A leucine on a strand of adenylyl-sulfate kinase from Pigmentiphaga aceris lies at the heart of a binding site, with greasy helix surfaces nearby and glutamines at the rim. A 67-residue minibinder covers this site with two helices and their connecting loop. The structures and binding effects described here all come from computation, with nothing measured.

Target sequence: MALSVLPTSDVRTLWFTGLSGAGKTTLAQGLLARYQAAGRPALVLDGDQMRQGLNRDLGFAREDRLENARRLAEVAKLLNAAGVTAIVAIISPYADDRAMARKIVGAPFAEIHLDASIQVCAARDVKGWYARAAAGDLPGFTGVSAPYEPPSQPDLVVHTGGDSVDACLATLGGFLRV

Starting binder: SSSSVEIFIDLLELIEDQLKNGHYTKETAKIIAKALLKAFSESADASTREELEKQAKEFLKKIEKLN

Predicted starting complex, target first:
């Protein structure tokens, strides 16, 4: 049987996963411009922004990351019911948490791996987080003192470690038809 | 835990931020805000629905005045 694997324009929740510095915020914001041009309403749920409001009570312990993912999945579900695409831009380092998020949101959901190695992300160190983690100032920092579990069957891999921002956006746009 | 009105306000703040940073137009921001109002109102009691409508009206006036 020839498999027809077609990207679906139906995807209503994009769930990013990737290390700090893997390009989540940059790509999520670039996608908003594409959704605007396509006339399709979308909203970015950025982890750092959400921690300034809805998630202000959450830290970075394992249980906090589970609850962060759960809350963002529930918000994404509400957005989807309202006809709004949710772009969830968090590290989401645990496979079980991403599976839970998919279950809460339901179809249509895409797990998108922003694939950049720890070496590339640490060399970029845009916000100085890796230097602080190496100094012991950020306990529980993903990829340094806490684990990152890459997805085994992501719906899309975006090679942010080697590809330009424009190439990554083109890959996302082709998959999402935006 | 946050109330549905507090969650709605937080989402309106996300919309405003993304509009101000140039990621979409006032038209798109209004569409998203109105869609959220409808979705949140469907499960809300009367007093909560009234507060949601107040917050949405204030938000729509606010973003209409942005350059």
């Amino acid at each position: 049987m020839a498999l027809s694997v077609l990207p679906t324009s139906d995807v209503r929740t994009l769930w990013f996963t990737g290390l700090s510095g893997a390009g989540k915020t940059t790509l999520a914001q670039g996608l908003l411009a594409r959704y605007q041009a396509a006339g399709r309403p979308a909203l970015v749920l950025d982890g750092d922004q959400m921690r300034q409001g809805l998630n202000r009570d959450l830290g970075f312990a394992r249980e906090d990351r589970l609850e962060n993912a759960r809350r963002l999945a529930e918000v994404a579900k509400l957005l989807n019911a309202a006809g709004v695409t949710a772009i969830v831009a968090i590290i989401s380092p645990y496979a079980d948490d991403r599976a839970m998020a998919r279950k809460i949101v339901g179809a249509p959901f895409a797990e998108i791996h922003l694939d950049a190695s720890i070496q590339v992300c640490a060399a970029r160190d845009v916000k100085g987080w890796y230097a602080r983690a190496a100094a012991g100032d950020l306990p529980g920092f993903t990829g340094v003192s806490a684990p990152y579990e890459p997805p085994s069957q992501p719906d899309l891999v975006v090679h942010t470690g080697g590809d330009s921002v424009d190439a990554c956006l083109a890959t996302l746009g082709g998959f999402l038809r935006v | 835990s946050s109330s549905s009105v507090e969650i709605f306000i937080d989402l309106l703040e996300l919309i405003e931020d993304q509009l101000k940073n140039g990621h979409y137009t006032k038209e798109t921001a209004k569409i998203i805000a109105k869609a959220l109002l409808k979705a949140f109102s469907e499960s809300a009691d009367a007093s909560t629905r009234e507060e949601l409508e107040k917050q949405a009206k204030e938000f729509l006036k606010k973003i209409e005045k942005l350059n």

Position numbers refer to the binder, while named residues, such as that central L43, are the target's unless assigned to the binder.

What happens with L to M at position 14 and Q to Y at position 18? The leucine touches L43, Q49 and M50; the glutamine touches L32 and hydrogen-bonds to the V44 backbone. This mutant is predicted to destabilize the complex. Methionine trades Q49 for L45 and tyrosine adds L43, but the binder's loop loses contacts with Q36, perhaps displaced by the extra bulk.

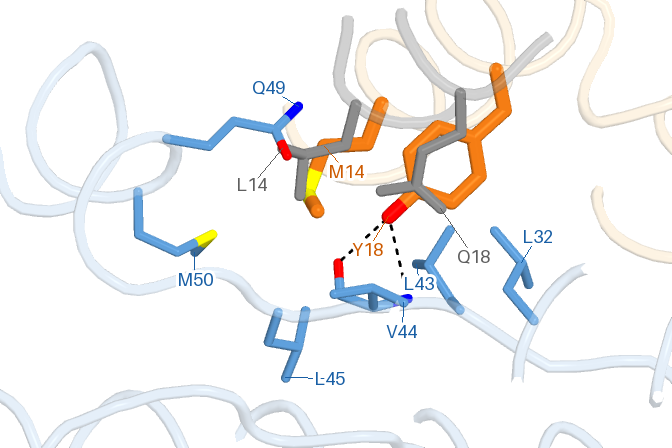
L to M at position 14 and Q to Y at position 18 near L43, V44 and M50, with old side chains gray, new ones orange and target residues blue. The close-ups each come from a single predicted structure, whose polar contacts are dashed; the description keeps to bonds found in a majority of the models.

What about Q to P at position 18 with L to Y at position 36? The glutamine bonds to V44, and the leucine, on the second helix, meets L79. Severe destabilization is predicted, and no reliable binding arrangement emerges. Proline may disrupt the first helix, or tyrosine may crowd the interface.

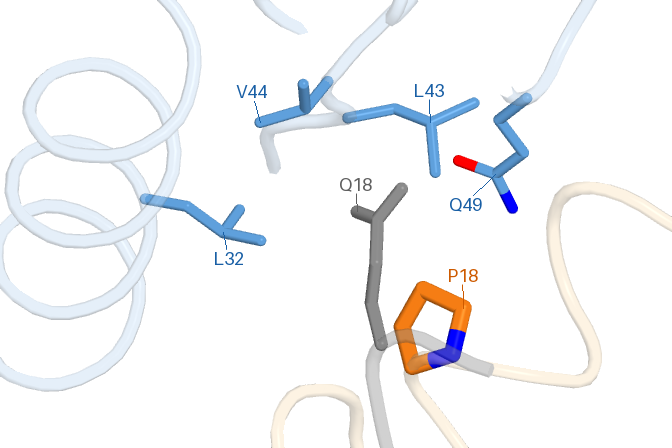
Q to P at position 18, with L32, L43, V44 and Q49.

How does the binder respond to L to I at position 11 and F to Y at position 40? The originals rest against V75 and L78, respectively. The pair is predicted to destabilize the complex greatly. Both contacts survive, though the loop's backbone bond to Q36 goes. Altered branching or an awkward hydroxyl could matter, but the contacts leave the size of the loss unexplained.

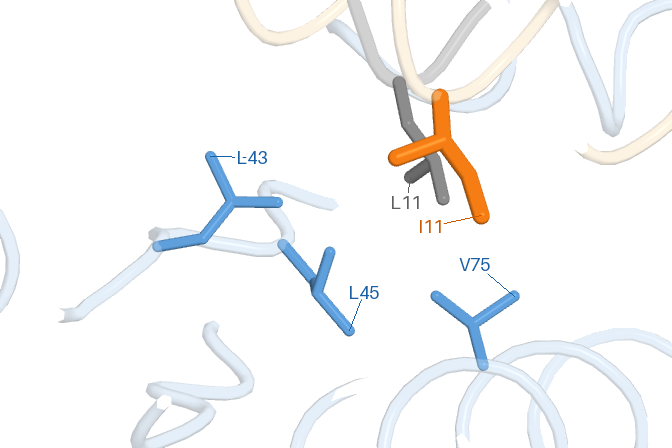
L to I at position 11, with L43, L45 and V75.

What follows from H to L at position 23 and A to R at position 35? The loop histidine lies against Q29 and L32, the alanine against A82. Together these substitutions are predicted to stabilize the complex, and both carry forward in the best design so far. The old partners remain, and arginine adds a hydrogen bond to the G83 backbone. That bond, a greasier neighbor for L32, or both may be responsible.

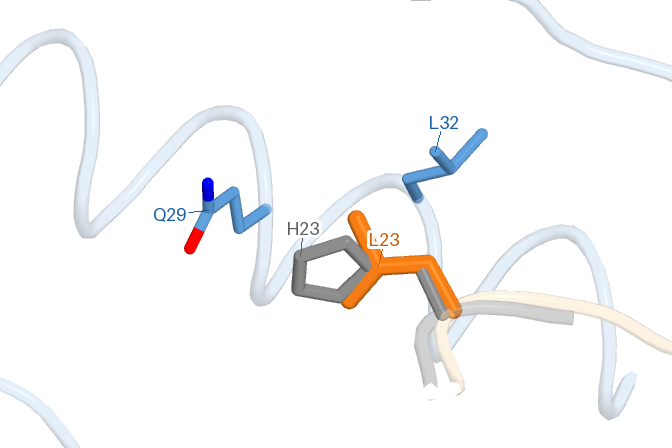
H to L at position 23, with Q29 and L32.

What comes of L to F at position 11 and L to Q at position 23? The first leucine touches V75, the second Q29 and L32. The complex is predicted to be far less stable. Phenylalanine adds L43 and L79 and glutamine keeps both partners, but the loop's backbone bond to Q36 disappears. A polar amide may suit L32 poorly.

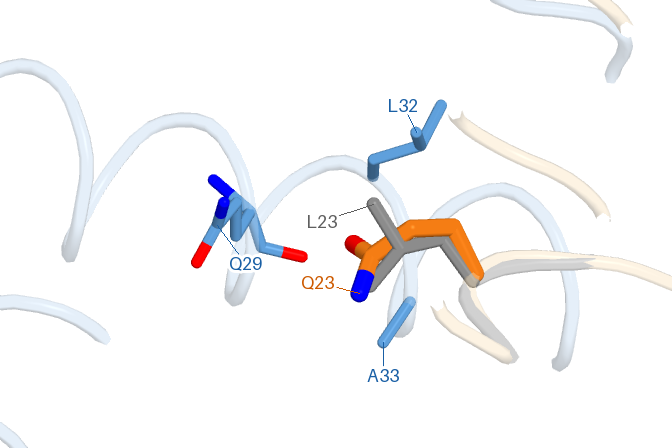
L to Q at position 23, with Q29, L32 and A33.

What about Q to W at position 18 and T to S at position 25? The glutamine bonds to the V44 backbone, and the threonine's backbone bonds to Q36. The prediction is destabilization. Serine gains a second bond to Q36, while tryptophan reaches Q29 but forfeits the V44 bond, possibly the costlier change.

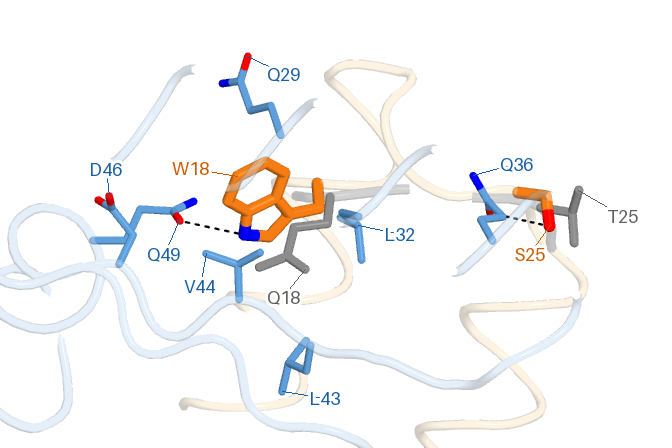
Q to W at position 18 and T to S at position 25, with Q29, L32, Q36 and V44.

How does the first helix take I to A at position 7 and D to P at position 10? The isoleucine grazes L54; the aspartate touches G53 and L54 and bonds to the latter's backbone. These changes are predicted to destabilize the complex. Alanine still grazes L54, whereas proline loses G53 and the bond, and may also strain the helix.

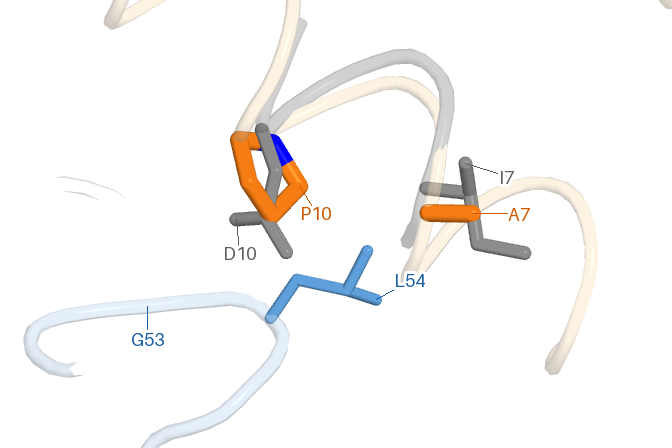
I to A at position 7 and D to P at position 10, with G53 and L54.

What results from R to L at position 35 and L to F at position 36? The arginine touches A82 and bonds to G83, while the leucine meets L79. A large loss of stability is predicted. The new leucine shifts to P41 and V84, and phenylalanine adds L43 and V84. This wider greasy contact apparently cannot offset the missing bond or possible crowding.

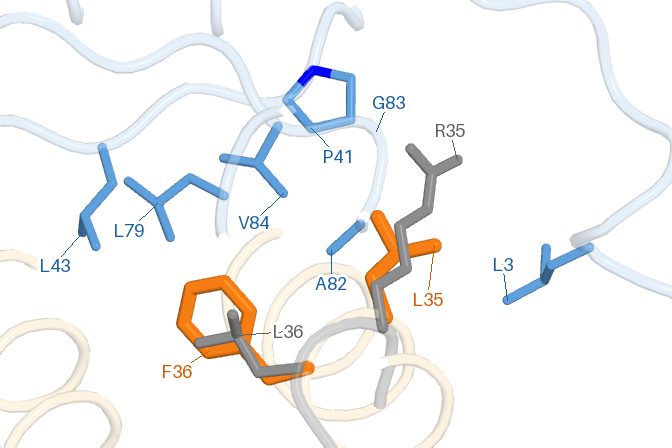
R to L at position 35 and L to F at position 36, with P41, L43, L79, G83 and V84.

What if L to F at position 11 accompanies A to L at position 39? The leucine contacts V75, and the alanine only brushes A82. The mutant is predicted to destabilize the complex. Phenylalanine again adds L43 and L79, and the new leucine reaches L78 and A81 as the binder's F40 loses L78. Either replacement may be too bulky.

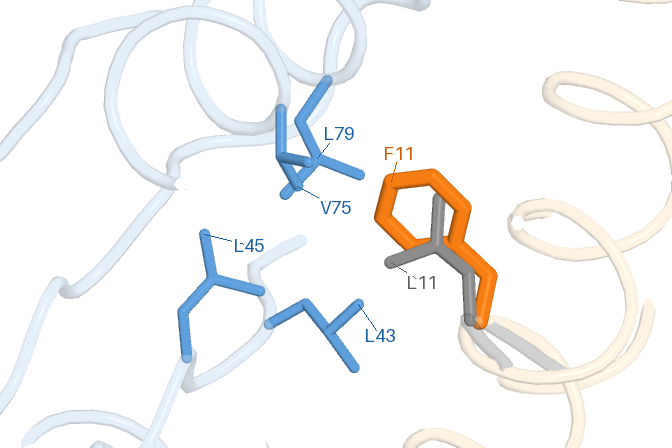
L to F at position 11, with L43, L45, V75 and L79.

What is the effect of L to A at position 14 and F to H at position 40? The leucine sits against Q49 and M50, the phenylalanine against L78. Predicted stability drops sharply. Histidine retains L78, but alanine scarcely reaches the target, probably leaving a gap where leucine buried nonpolar surface.

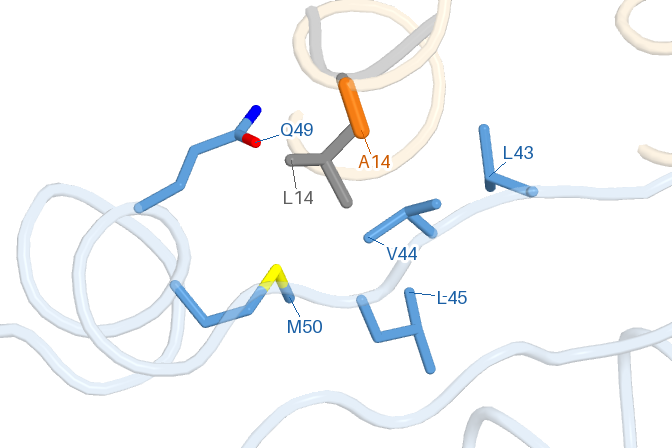
L to A at position 14, with L43, V44, Q49 and M50.

How do L to K at position 23 and R to L at position 35 fare? The leucine covers Q29 and L32, and the arginine bonds to G83. They are predicted to destabilize the complex. Lysine keeps both partners but brings charge near L32, and the new leucine moves to P41 and V84 without the bond. Either could contribute.

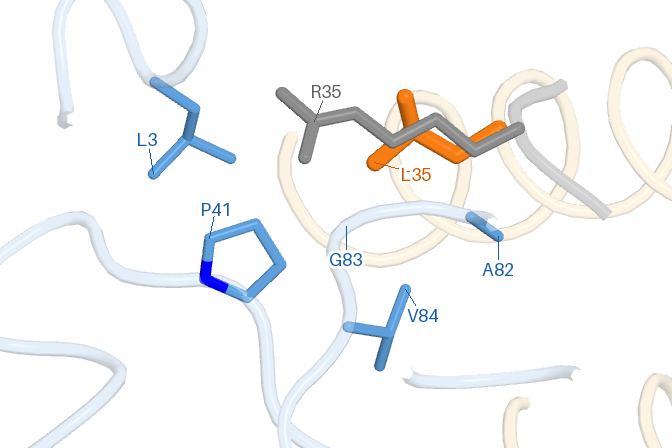
R to L at position 35, with P41, A82, G83 and V84.

And L to Y at position 23 with R to V at position 35? The same contacts with Q29, L32, A82 and G83 are involved. Here the predicted destabilization is large. Tyrosine gains a hydrogen bond to Q29, but valine touches only A82. Losing the G83 bond may hurt, as may valine's weak preference for helices.

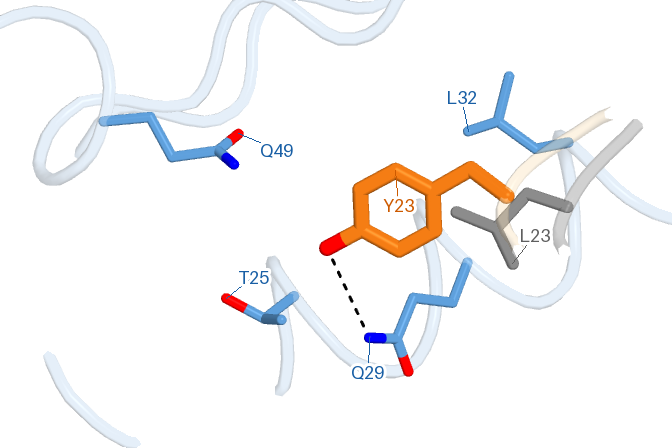
L to Y at position 23, with the target's T25, Q29 and L32.

What happens with I to V at position 31 and F to K at position 40? The isoleucine contacts L3, and the phenylalanine L78. Predicted stability is essentially unchanged, and neither substitution is kept. Valine merely skims P41, while lysine still meets L78, presumably through its hydrocarbon stem. A ring seems dispensable here, at least in this pairing.

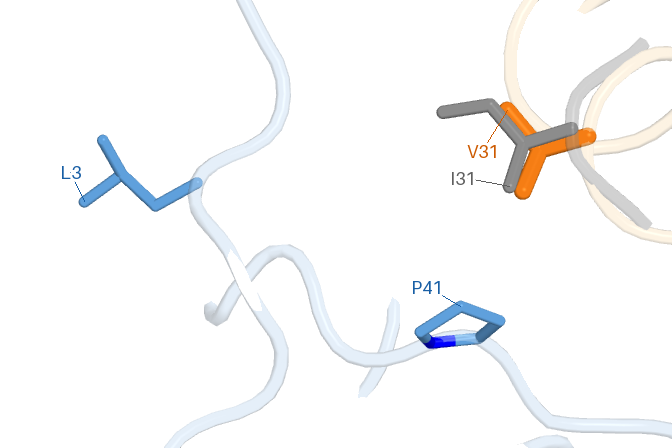
I to V at position 31, with L3 and P41.

What about T to S at position 25 with R to E at position 35? Both originals make hydrogen bonds, to Q36 and G83 respectively. The combination is predicted to destabilize the complex strongly. Serine hardly reaches Q36, and glutamate keeps only A82. Unlike arginine, a carboxylate cannot donate a hydrogen bond to a backbone carbonyl, which may explain part of the loss.

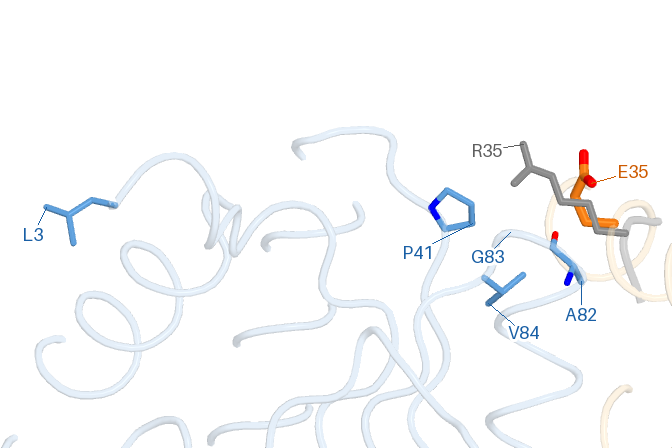
R to E at position 35, with P41, A82, G83 and V84.

What follows from T to M at position 28 and A to V at position 39? The threonine hydrogen-bonds to Q36, and the alanine brushes A82. This mutant is predicted to stabilize the complex and becomes the best design so far, with both substitutions kept. Methionine gives up the bond but spreads across Q36, G39 and P41, while valine nestles against A81 and A82. Fuller packing at either spot could account for the gain.

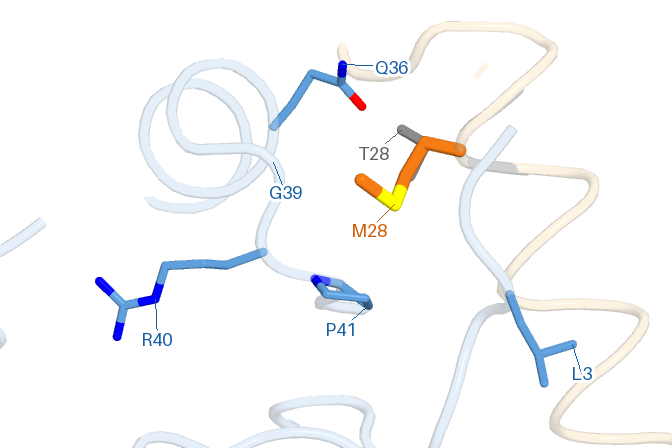
T to M at position 28, with Q36, G39, R40 and P41.

How does the loop respond to Y to I at position 24 and T to S at position 25? The tyrosine touches L32, A42 and L43 and bonds to the A42 backbone; the threonine holds Q36. The prediction shows no real change in stability, so neither is adopted. Isoleucine contacts L32 and Q36, and serine only grazes Q36. New packing, including the binder's I32 against L43, may offset the lost bonds.

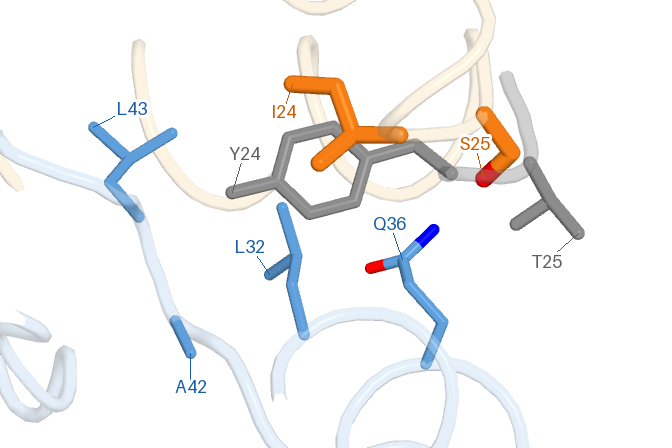
Y to I at position 24 and T to S at position 25, with L32, Q36, A42 and L43.

The best design overall carries H to L at position 23, T to M at position 28, A to R at position 35 and A to V at position 39. It is predicted to form a more stable complex than the starting binder, with a confidently modelled interface.

Final binder: SSSSVEIFIDLLELIEDQLKNGLYTKEMAKIIAKRLLKVFSESADASTREELEKQAKEFLKKIEKLN

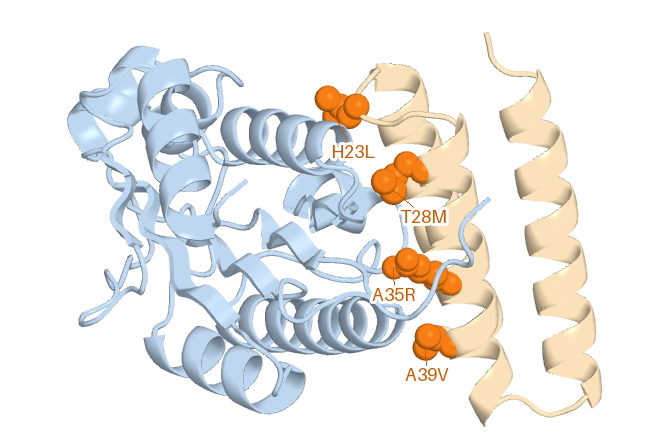
The final complex, with the target pale blue, the binder pale orange and side chains that differ from the start as orange spheres.

Because substitutions came in pairs, preferences at single positions are inferences. The predictions favor an aliphatic core: leucines at positions 11, 14 and 36 against V75, M50 and L79, and isoleucines at positions 15 and 32 against L43 and V84. Around it, they favor leucine at position 23 beside L32, methionine at position 28 over P41, and valine at position 39 against A81 and A82.

The favored polar anchors reach the target's backbone: aspartate at position 10 to L54, glutamine at position 18 to V44, and arginine at position 35 to G83. Position 24 appears more tolerant, and position 40 accommodates lysine, although mutants with tyrosine or histidine there fare badly. The predictions argue against proline in the first helix, shrinking position 14, replacing the arginine, and placing aromatic rings at positions 11, 18 or 36, even when those rings touch more of the target.